# Antibody recognition of the toxin RelE

The target was RelE, the toxin of a bacterial addiction module.

Target sequence: MNTVVELPEFIKRASKLLDDTERERLIMYLATNPLAGVLLRGTGGIRKLRWKRQNAGKSSGVRVIYYYHDSRYPLFLLTLFGKSEKTNISPAERSILAKLTKILLEEYQQRQ

Starting antibody Fv: VH: QVQLKQSGPGLVQPSQSLSITCTVSGFPANDYHVHWVRQSPGKGLEWLGVILLSGLTDYNTPFTSRLSINKDNSKSQVFFKMNSLQSNDTAIYYCARSLGTLDGYFDYWGQGTLVTVSA VL: DILLTQSPVILSVSPGERVSFSCRASQSISNYLHWYQQRTNGSPRLLIKYASHLEDGIPSRFSGSGSGTDFTLSINSVESEDIADYYCQQSYRLPITFGAGTKLELK

Folding the sequences together gives this model.
């Protein structure tokens, strides 16, 4: 089971889009299934997971953006967004995410 | 109330450096990303680059050799520095905020800093 | 780089008229198109995000539509405070780019 680290943007968006029970379920699911999300090409290991909310008033899903390298490192929850705003990740967004993965690995390694 | 306040001198001699400070206030916490955009009669609105809360920077390609964006999160300040200014760098320079790492629109803008590079 | 072409360059209207601003992208940008208003001596002000989503605090007379390459900003009844320059901006590919603007003025 992998350590999961929530980055500040994920924490902020999750508080608006998920209740605490759903958030805990998502974290547990990814801690045990780190490869579940679809790998976004050109990002260096960023994955997108479609997550269905179980709330009656929030039947539409969310997209969870996370980084997973391997079991030596935490799984980093980067952000999430609702389906109604956008349906996928643009080339500009992929470029930014690719640079972010390099920084996350370097900072974690320096803390070792 | 979110505000972005810019400071820095407006008149620059050729080949000198430009430094502008953007101070973000009125928004609690540390959840903002700052972009820089300039506006000139010749090229209109032109995106220069971004610094994310994480410190990640990304610069528009023509500016990568002479642009540096840095920040001090404890003071809610972002520092813009551009070297080797020439007359075609005369423009109004703006800092602008985005809330999300993947949000490419700017909900608040600084007041602008008119920068004139003498010939 | 993605070119955004705005037309017309100038719109001249009387108060109460409906107006539309055009923005055309050189390639598909999905709905990654945003609209700004800039009054004389002012900074840009976000009106519309993601082609059609009205920003909080913007009057409902403003609306946006389109996807792909053709986008429209509309004001259904122009008020004198709407006299400004209007810009479109794409965020689909880096670098972020802007249109050249359309000036709205009174007849």
């Amino acid at each position: 089971m992998n350590t999961v680290v929530e980055l500040p943007e994920f924490i902020k968006r999750a508080s608006k889009l998920l209740d605490d029970t759903e958030r805990e379920r998502l974290i547990m699911y990814l801690a045990t299934n780190p490869l579940a999300g679809v790998l976004l090409r050109g990002t260096g290991g960023i994955r997108k997971l479609r997550w269905k909310r179980q709330n009656a008033g929030k039947s539409s899903g969310v997209r969870v953006i996370y980084y997973y390298h391997d079991s030596r490192y935490p799984l980093f929850l980067l952000t999430l967004f609702g389906k109604s705003e956008k349906t996928n990740i643009s080339p500009a967004e992929r470029s930014i995410l690719a640079k972010l993965t390099k920084i996350l690995l370097e900072e974690y390694q320096q803390r070792q | 109330q979110v505000q972005l306040k810019q400071s820095g001198p407006g008149l620059v001699q050729p080949s000198q450096s430009l430094s502008i400070t953007c101070t973000v206030s009125g928004f609690p916490a540390n959840d903002y990303h700052v972009h820089w955009v300039r506006q000139s009669p010749g090229k209109g609105l032109e995106w220069l680059g971004v610094i994310l809360l994480s410190g990640l920077t990304d610069y528009n390609t023509p500016f990568t050799s002479r642009l540096s964006i840095n920040k001090d999160n404890s003071k809610s300040q972002v520092f813009f520095k551009m070297n080797s200014l020439q007359s075609n760098d005369t423009a109004i320079y703006y800092c602008a905020r985005s809330l999300g790492t993947l949000d490419g629109y700017f909900d608040y803008w600084g007041q602008g800093t008119l920068v004139t590079v003498s010939a | 780089d993605i070119l955004l072409t705005q037309s017309p360059v100038i719109l001249s209207v009387s108060p109460g008229e409906r107006v539309s601003f055009s923005c055309r992208a050189s390639q598909s940008i999905s709905n990654y198109l945003h609209w700004y208003q800039q009054r004389t001596n002012g900074s840009p002000r976000l009106l519309i995000k993601y082609a059609s989503h009205l920003e909080d605090g913007i009057p409902s007379r403003f609306s946006g539509s389109g996807s792909g390459t053709d986008f429209t900003l509309s004001i259904n009844s122009v008020e004198s405070e709407d006299i400004a320059d209007y810009y479109c901006q794409q965020s689909y590919r880096l670098p972020i780019t802007f249109g050249a603007g359309t000036k709205l003025e009174l007849k």

The site comprised a helical stretch from P91 to I103, the adjoining segment S84–S90, nearby strand residues, and a helix bearing E9, K12 and R13. Antibody residues are marked HC (heavy chain) or LC (light chain) and numbered sequentially along each chain; unmarked residues are the target's.

All structures and outcomes here were model-based predictions, untested by experiment. Each design was compared with the parent sequence, the best one up to that point.

## Design 1: HC L56D + LC N31D + LC Y32M

HC L56 lay against K99, L100 and I103, and LC N31 grazed E85. LC Y32 contacted K86 and S90 and hydrogen-bonded to E93 and the N88 backbone. The mutations yielded a binder predicted to grip far less firmly. No reliable pose emerged, perhaps because a charge met a hydrophobic patch and a ring was lost.

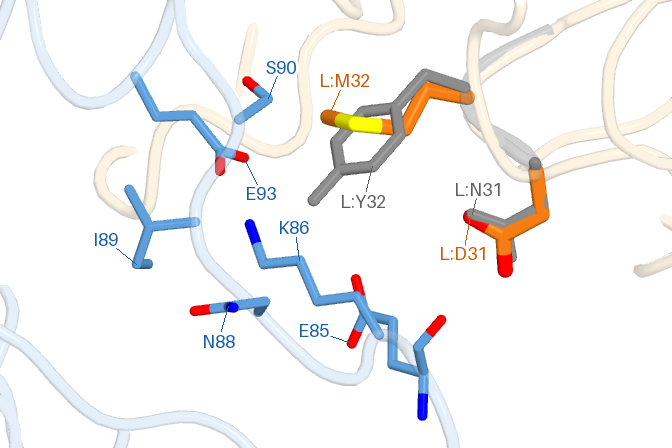
LC Y32M + LC N31D overlaid on the parent pose near E85, K86 and E93, with old side chains gray, new ones orange and target residues blue. Here and below, any dashes link polar atoms that lie close in one sampled model; a bond that most other predictions lack is treated as absent in the text.

## Design 2: HC H33Y + HC L56Q + HC G100N + HC L102W

HC L102 nestled against T79, E93 and L97, its backbone bonded to K86. HC L56 covered L100, while HC H33 and HC G100 skimmed E9. Predicted affinity fell. HC Y33 gained a hydrogen bond to E9, but HC W102 lost T79 and K86, suggesting that tryptophan was too bulky.

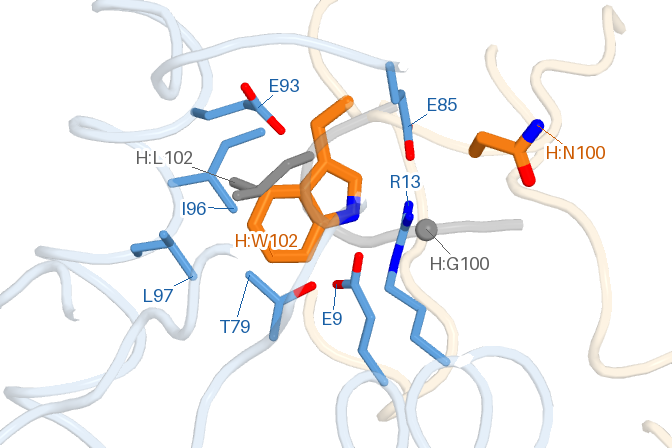
HC L102W + HC G100N near E9, T79 and L97.

## Design 3: HC L52R + LC Y32H + LC Y50S

HC L52 brushed I96, LC Y32 lay along K86 and S90, and LC Y50 rested on E85. Modelled binding was greatly diminished. The complex could not be placed confidently; losing both tyrosines or putting a charge beside I96 might explain it.

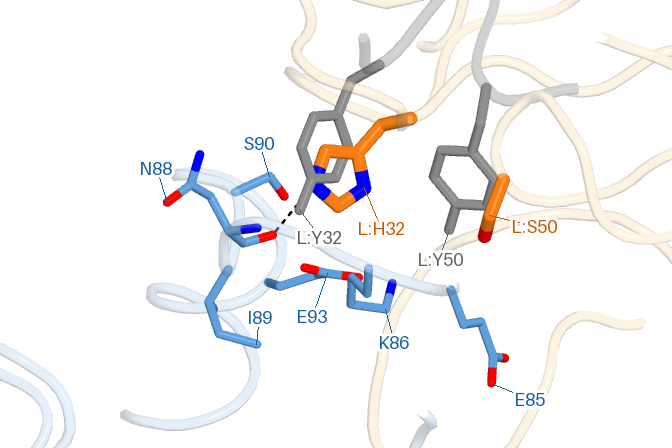
LC Y32H + LC Y50S near E85, K86 and E93.

## Design 4: HC S54A + HC L102N + LC H53N

HC S54 and LC H53 just reached L100 and S84, respectively, while HC L102 sat against T79 and L97. The binder was expected to bind less tightly. HC N102 only grazed R13 and K86, probably being too polar for the leucine's niche.

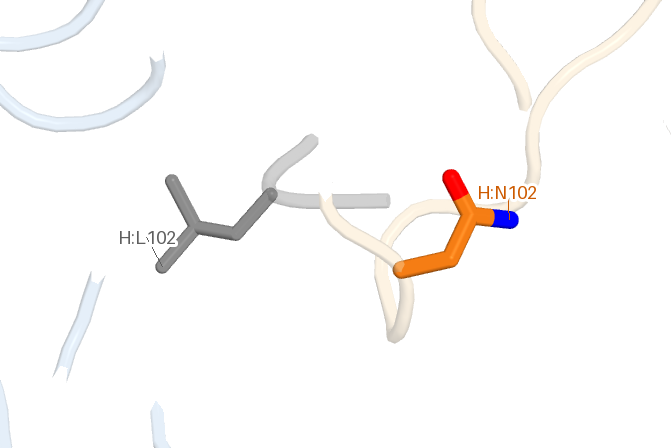
HC L102N, with the old binder overlaid on the new pose and no target residue close enough to draw.

## Design 5: HC D58S + HC L102R

HC D58 formed a salt bridge with K99, and HC L102 occupied its niche by L97. The predicted interaction was severely weakened. No dependable pose remained, plausibly because an ion pair vanished and a charge entered a largely nonpolar spot.

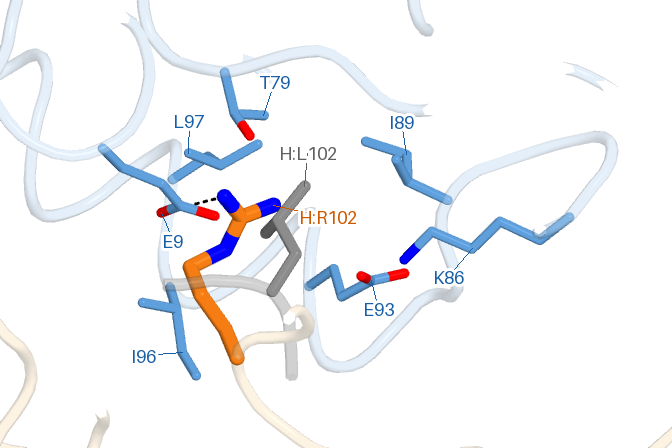
HC L102R near T79, E93 and L97.

## Design 6: HC F27Y + HC L52A + LC Y32L + LC S91D

HC F27 made no lasting contact, HC L52 skimmed I96, LC Y32 bonded to E93, and LC S91 brushed S90 and A92. This binder was predicted to grip much less firmly. Its pose was uncertain, but leucine may have substituted poorly for the flat ring.

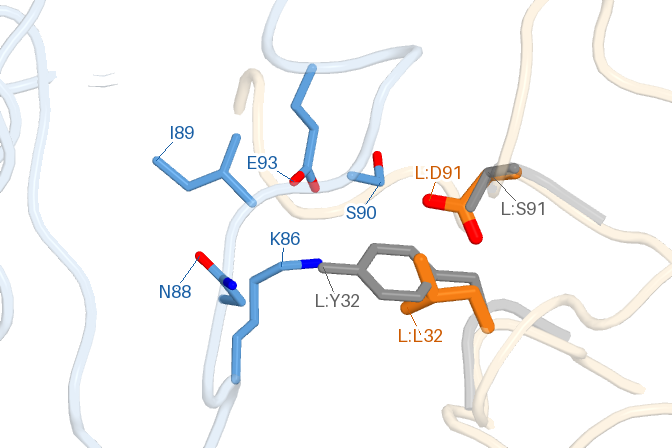
LC Y32L + LC S91D near K86, S90 and E93.

## Design 7: HC G100K + LC Y32F + LC L94R

HC G100 lay near E9 and R13, LC Y32 bonded to N88 and E93, and LC L94 covered A92 and I96. Computed affinity dropped steeply. Without a trustworthy pose the cause was unclear, though long cations near R13 and hydrophobic I96 were plausible liabilities.

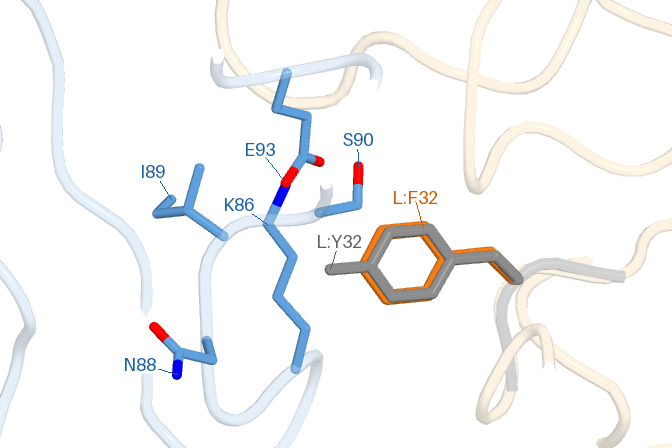
LC Y32F overlaid on the parent pose near K86, S90 and E93.

## Design 8: HC S54Y + LC Y32F

HC S54 scarcely reached L100, and LC Y32 made its two hydrogen bonds. Predicted binding was enhanced, and this became the parent sequence. HC Y54 packed against I103, while LC F32 kept K86 and S90 without those bonds. Added hydrophobic contact probably helped, and LC Y32F alone seemed unlikely to explain design 7.

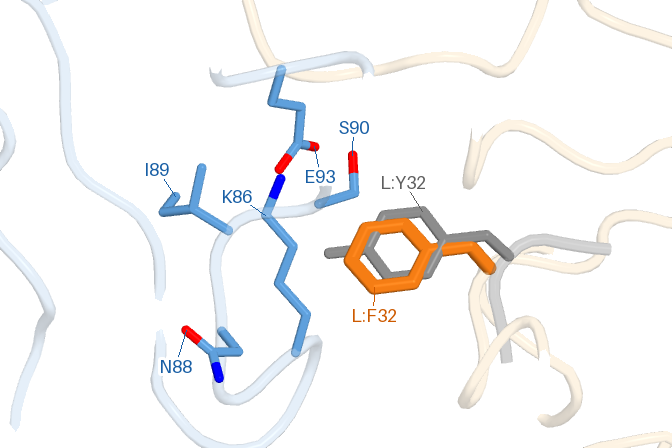
LC Y32F near K86, S90 and E93.

## Design 9: HC L56I + HC T101L + LC L94F

HC L56 now touched K99 and I103, HC T101 bonded to E9 and touched I96, and LC L94 met A92. The binder was expected to bind more tightly, and all three mutations were kept. HC I56 added L100, LC F94 added I96, and HC L101 retained only its backbone bond to E9. Fuller coverage of the helix likely outweighed the lost hydrogen bond.

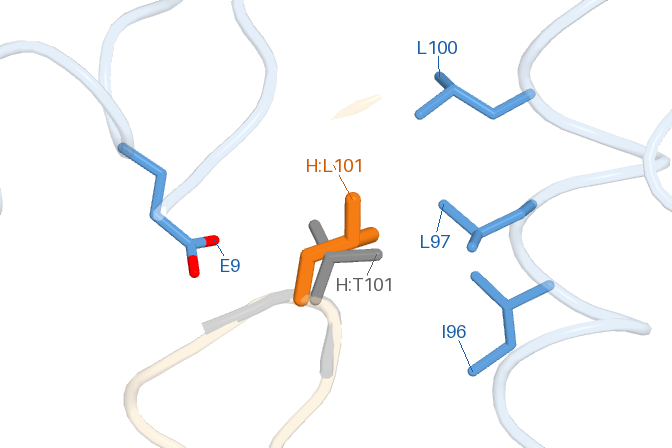
HC T101L near E9, I96 and L100.

## Design 10: HC I56L + HC G100A + LC Y50W

HC I56 covered K99, L100 and I103, HC G100 skimmed E9 and R13, and LC Y50 contacted E85 and hydrogen-bonded to K86. The modelled interaction was weakened. HC L56 kept the same partners, but LC W50 lost E85 and the hydrogen bond. Salt bridges to K12 and R13 also disappeared, so the cost may have been shared.

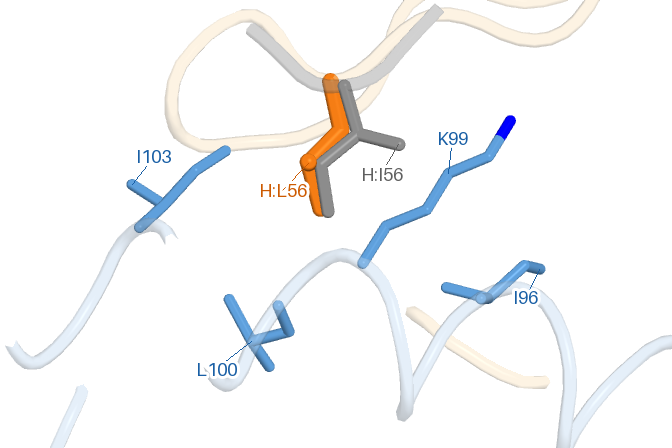
HC I56L near K99, L100 and I103.

## Design 11: HC L52T + HC D103G + HC Y105R + LC Y92F

HC L52 touched I96, HC D103 paired with R13, and HC Y105 grazed E85. LC Y92 lay on S90 and P91, with backbone bonds to S90 and A92. The resulting binder was predicted to grip less firmly. LC F92 lost S90, and HC L102 lost its K86 bond, possibly because glycine loosened CDR-H3.

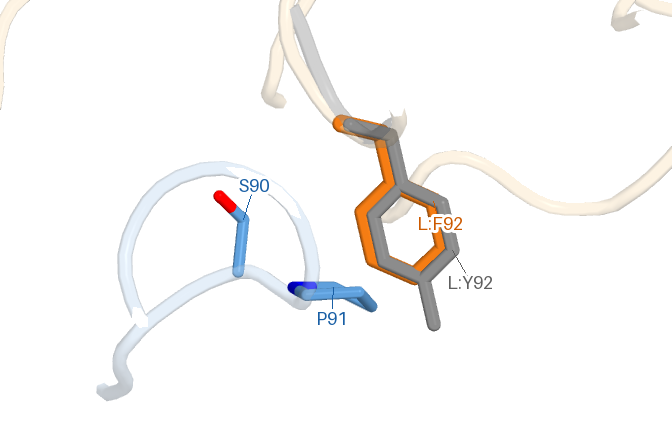
LC Y92F near S90 and P91.

## Design 12: HC D31T + HC D58E + HC G104L

HC D31 and HC D58 formed salt bridges with K12 and K99, respectively; HC G104 had no stable contact. Predicted affinity rose, giving a new parent sequence. HC T31 released K12, HC E58 kept K99, and HC L104 reached I96. HC Y54 also settled against I96 and bonded to its backbone, suggesting a benefit from enclosing that residue.

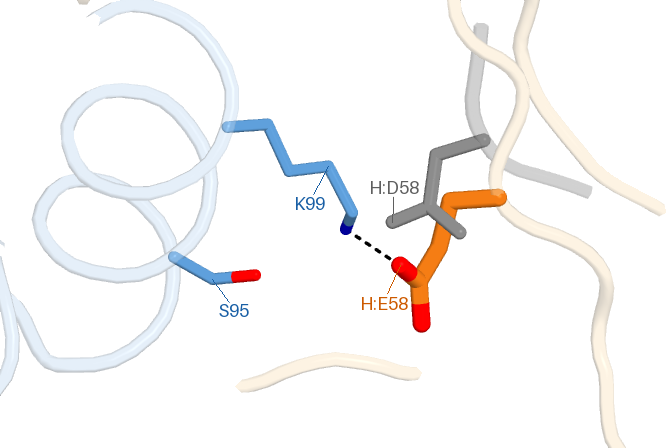
HC D58E near S95 and K99.

## Design 13: HC L102P + HC L104S + LC F94Y

HC L102 contacted T79 and K86, while HC L104 and LC F94 both pressed on I96. Computed binding was sharply diminished. HC P102, lacking a backbone NH, lost the K86 bond along with T79, and HC S104 and HC Y54 left I96. Much of the hydrophobic core had apparently loosened.

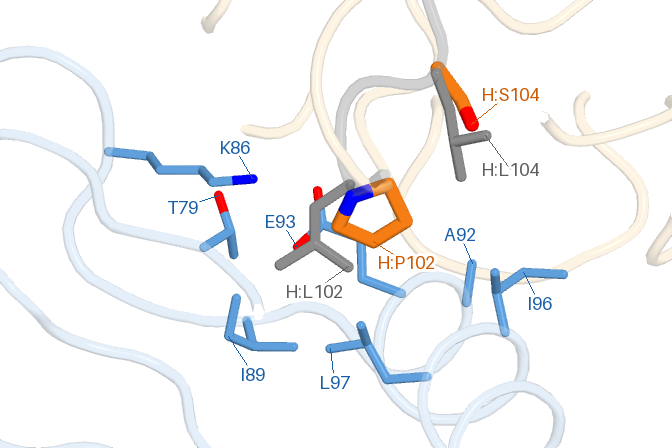
HC L102P + HC L104S near T79, K86 and I96.

## Design 14: LC N31E + LC Y92P

LC N31 brushed E85 and T87, and LC Y92 held S90, P91 and A92. The binder was expected to bind far less tightly. LC E31 bonded to T87, but LC P92 retained only the A92 backbone bond, and HC Y54 lost I96 and K99. Proline may have distorted CDR-L3 and shifted the fit.

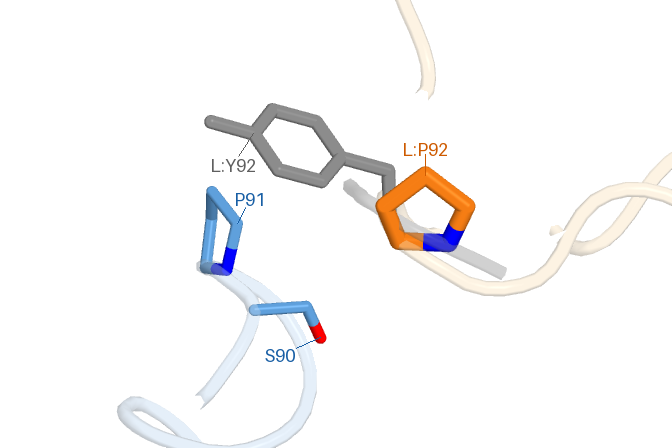
LC Y92P near S90 and P91.

## Design 15: HC Y54R + HC D103E

HC Y54 spanned I96, K99, L100 and I103, and HC D103 paired with R13 and K86. The predicted interaction was roughly preserved, and the parent sequence stayed. HC E103 kept only R13. HC R54 contacted I103 and L104 and formed a salt bridge with E107, perhaps offsetting the ring's lost contacts.

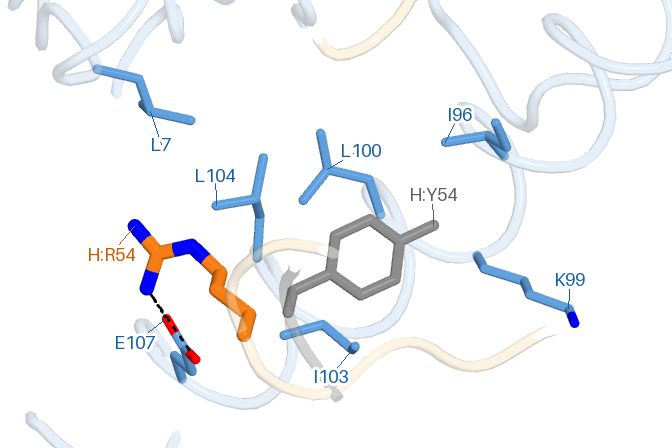
HC Y54R near I103, L104 and E107.

## Design 16: HC L99A + HC D103I + LC N31D + LC Y92D

HC L99 made no lasting contact, HC D103 paired with R13 and K86, LC N31 grazed T87, and LC Y92 covered S90 and P91. These mutations yielded a binder predicted to grip more firmly, and were carried forward. LC D31 bonded to T87 and LC F32 gained I89. Yet HC I103 gave up both salt bridges and LC D92 kept only the A92 bond, so contacts explained the gain poorly.

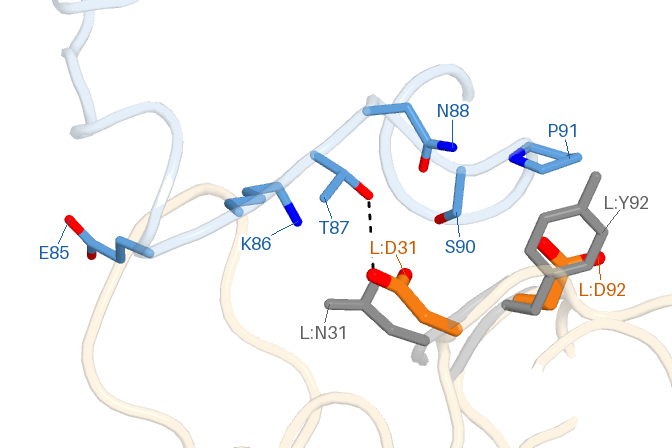
LC Y92D + LC N31D near T87, S90 and P91.

## Design 17: HC Y54S + LC D31N + LC F32Y

These mutations restored starting residues where HC Y54 spanned I96 to I103, LC D31 bonded to T87, and LC F32 touched I89 and S90. Predicted affinity fell. LC Y32 regained its hydrogen bonds, but these apparently could not compensate for the lost T87 bond and helix packing.

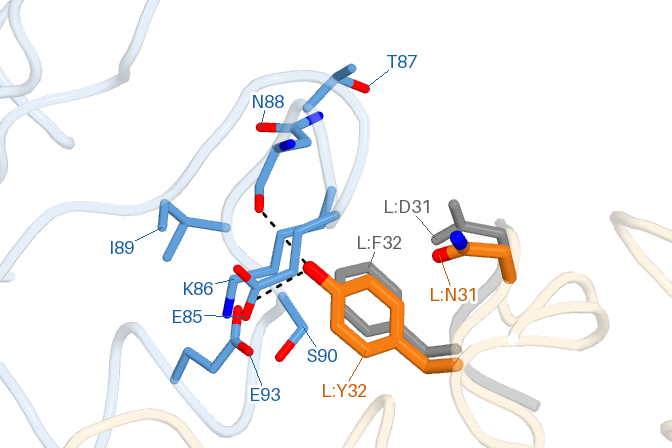
LC F32Y + LC D31N near T87, N88 and E93.

## What the predictions favored

Design 16 was the best overall, with a confidently modelled interface and far stronger predicted binding than the start.

Final sequence: VH: QVQLKQSGPGLVQPSQSLSITCTVSGFPANTYHVHWVRQSPGKGLEWLGVILLYGITEYNTPFTSRLSINKDNSKSQVFFKMNSLQSNDTAIYYCARSAGLLILYFDYWGQGTLVTVSA VL: DILLTQSPVILSVSPGERVSFSCRASQSISDFLHWYQQRTNGSPRLLIKYASHLEDGIPSRFSGSGSGTDFTLSINSVESEDIADYYCQQSDRFPITFGAGTKLELK

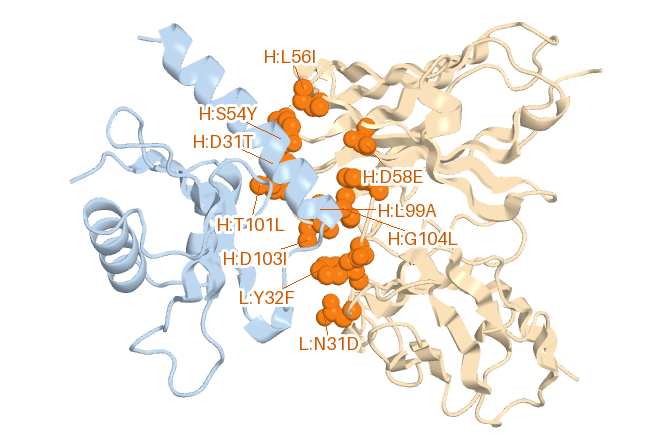
The final complex, with the target pale blue, the binder pale orange and side chains that differ from the start as orange spheres.

Mutations always came in groups, so individual preferences remained inferences. The predictions chiefly favored hydrophobic coverage of I96, L97, L100 and I103, supplied by HC L52, HC Y54, HC I56, HC L101, HC L104 and LC F94. HC L102 suited the niche by T79 and L97; every design replacing it fared worse.

At the rim, they favored an acid at HC 58 facing K99, a six-membered aromatic ring at LC 32, and hydrogen bonds from LC Y50 to K86 and LC D31 to T87. Backbone bonds to E9, K86 and A92 persisted, whereas salt bridges to K12 and R13 appeared dispensable.

The changes to avoid, on these predictions, were charges at HC 52, HC 56, HC 102 or LC 94, where they would meet nonpolar surface, and proline at HC 102 or LC 92, where the backbone itself engaged the target.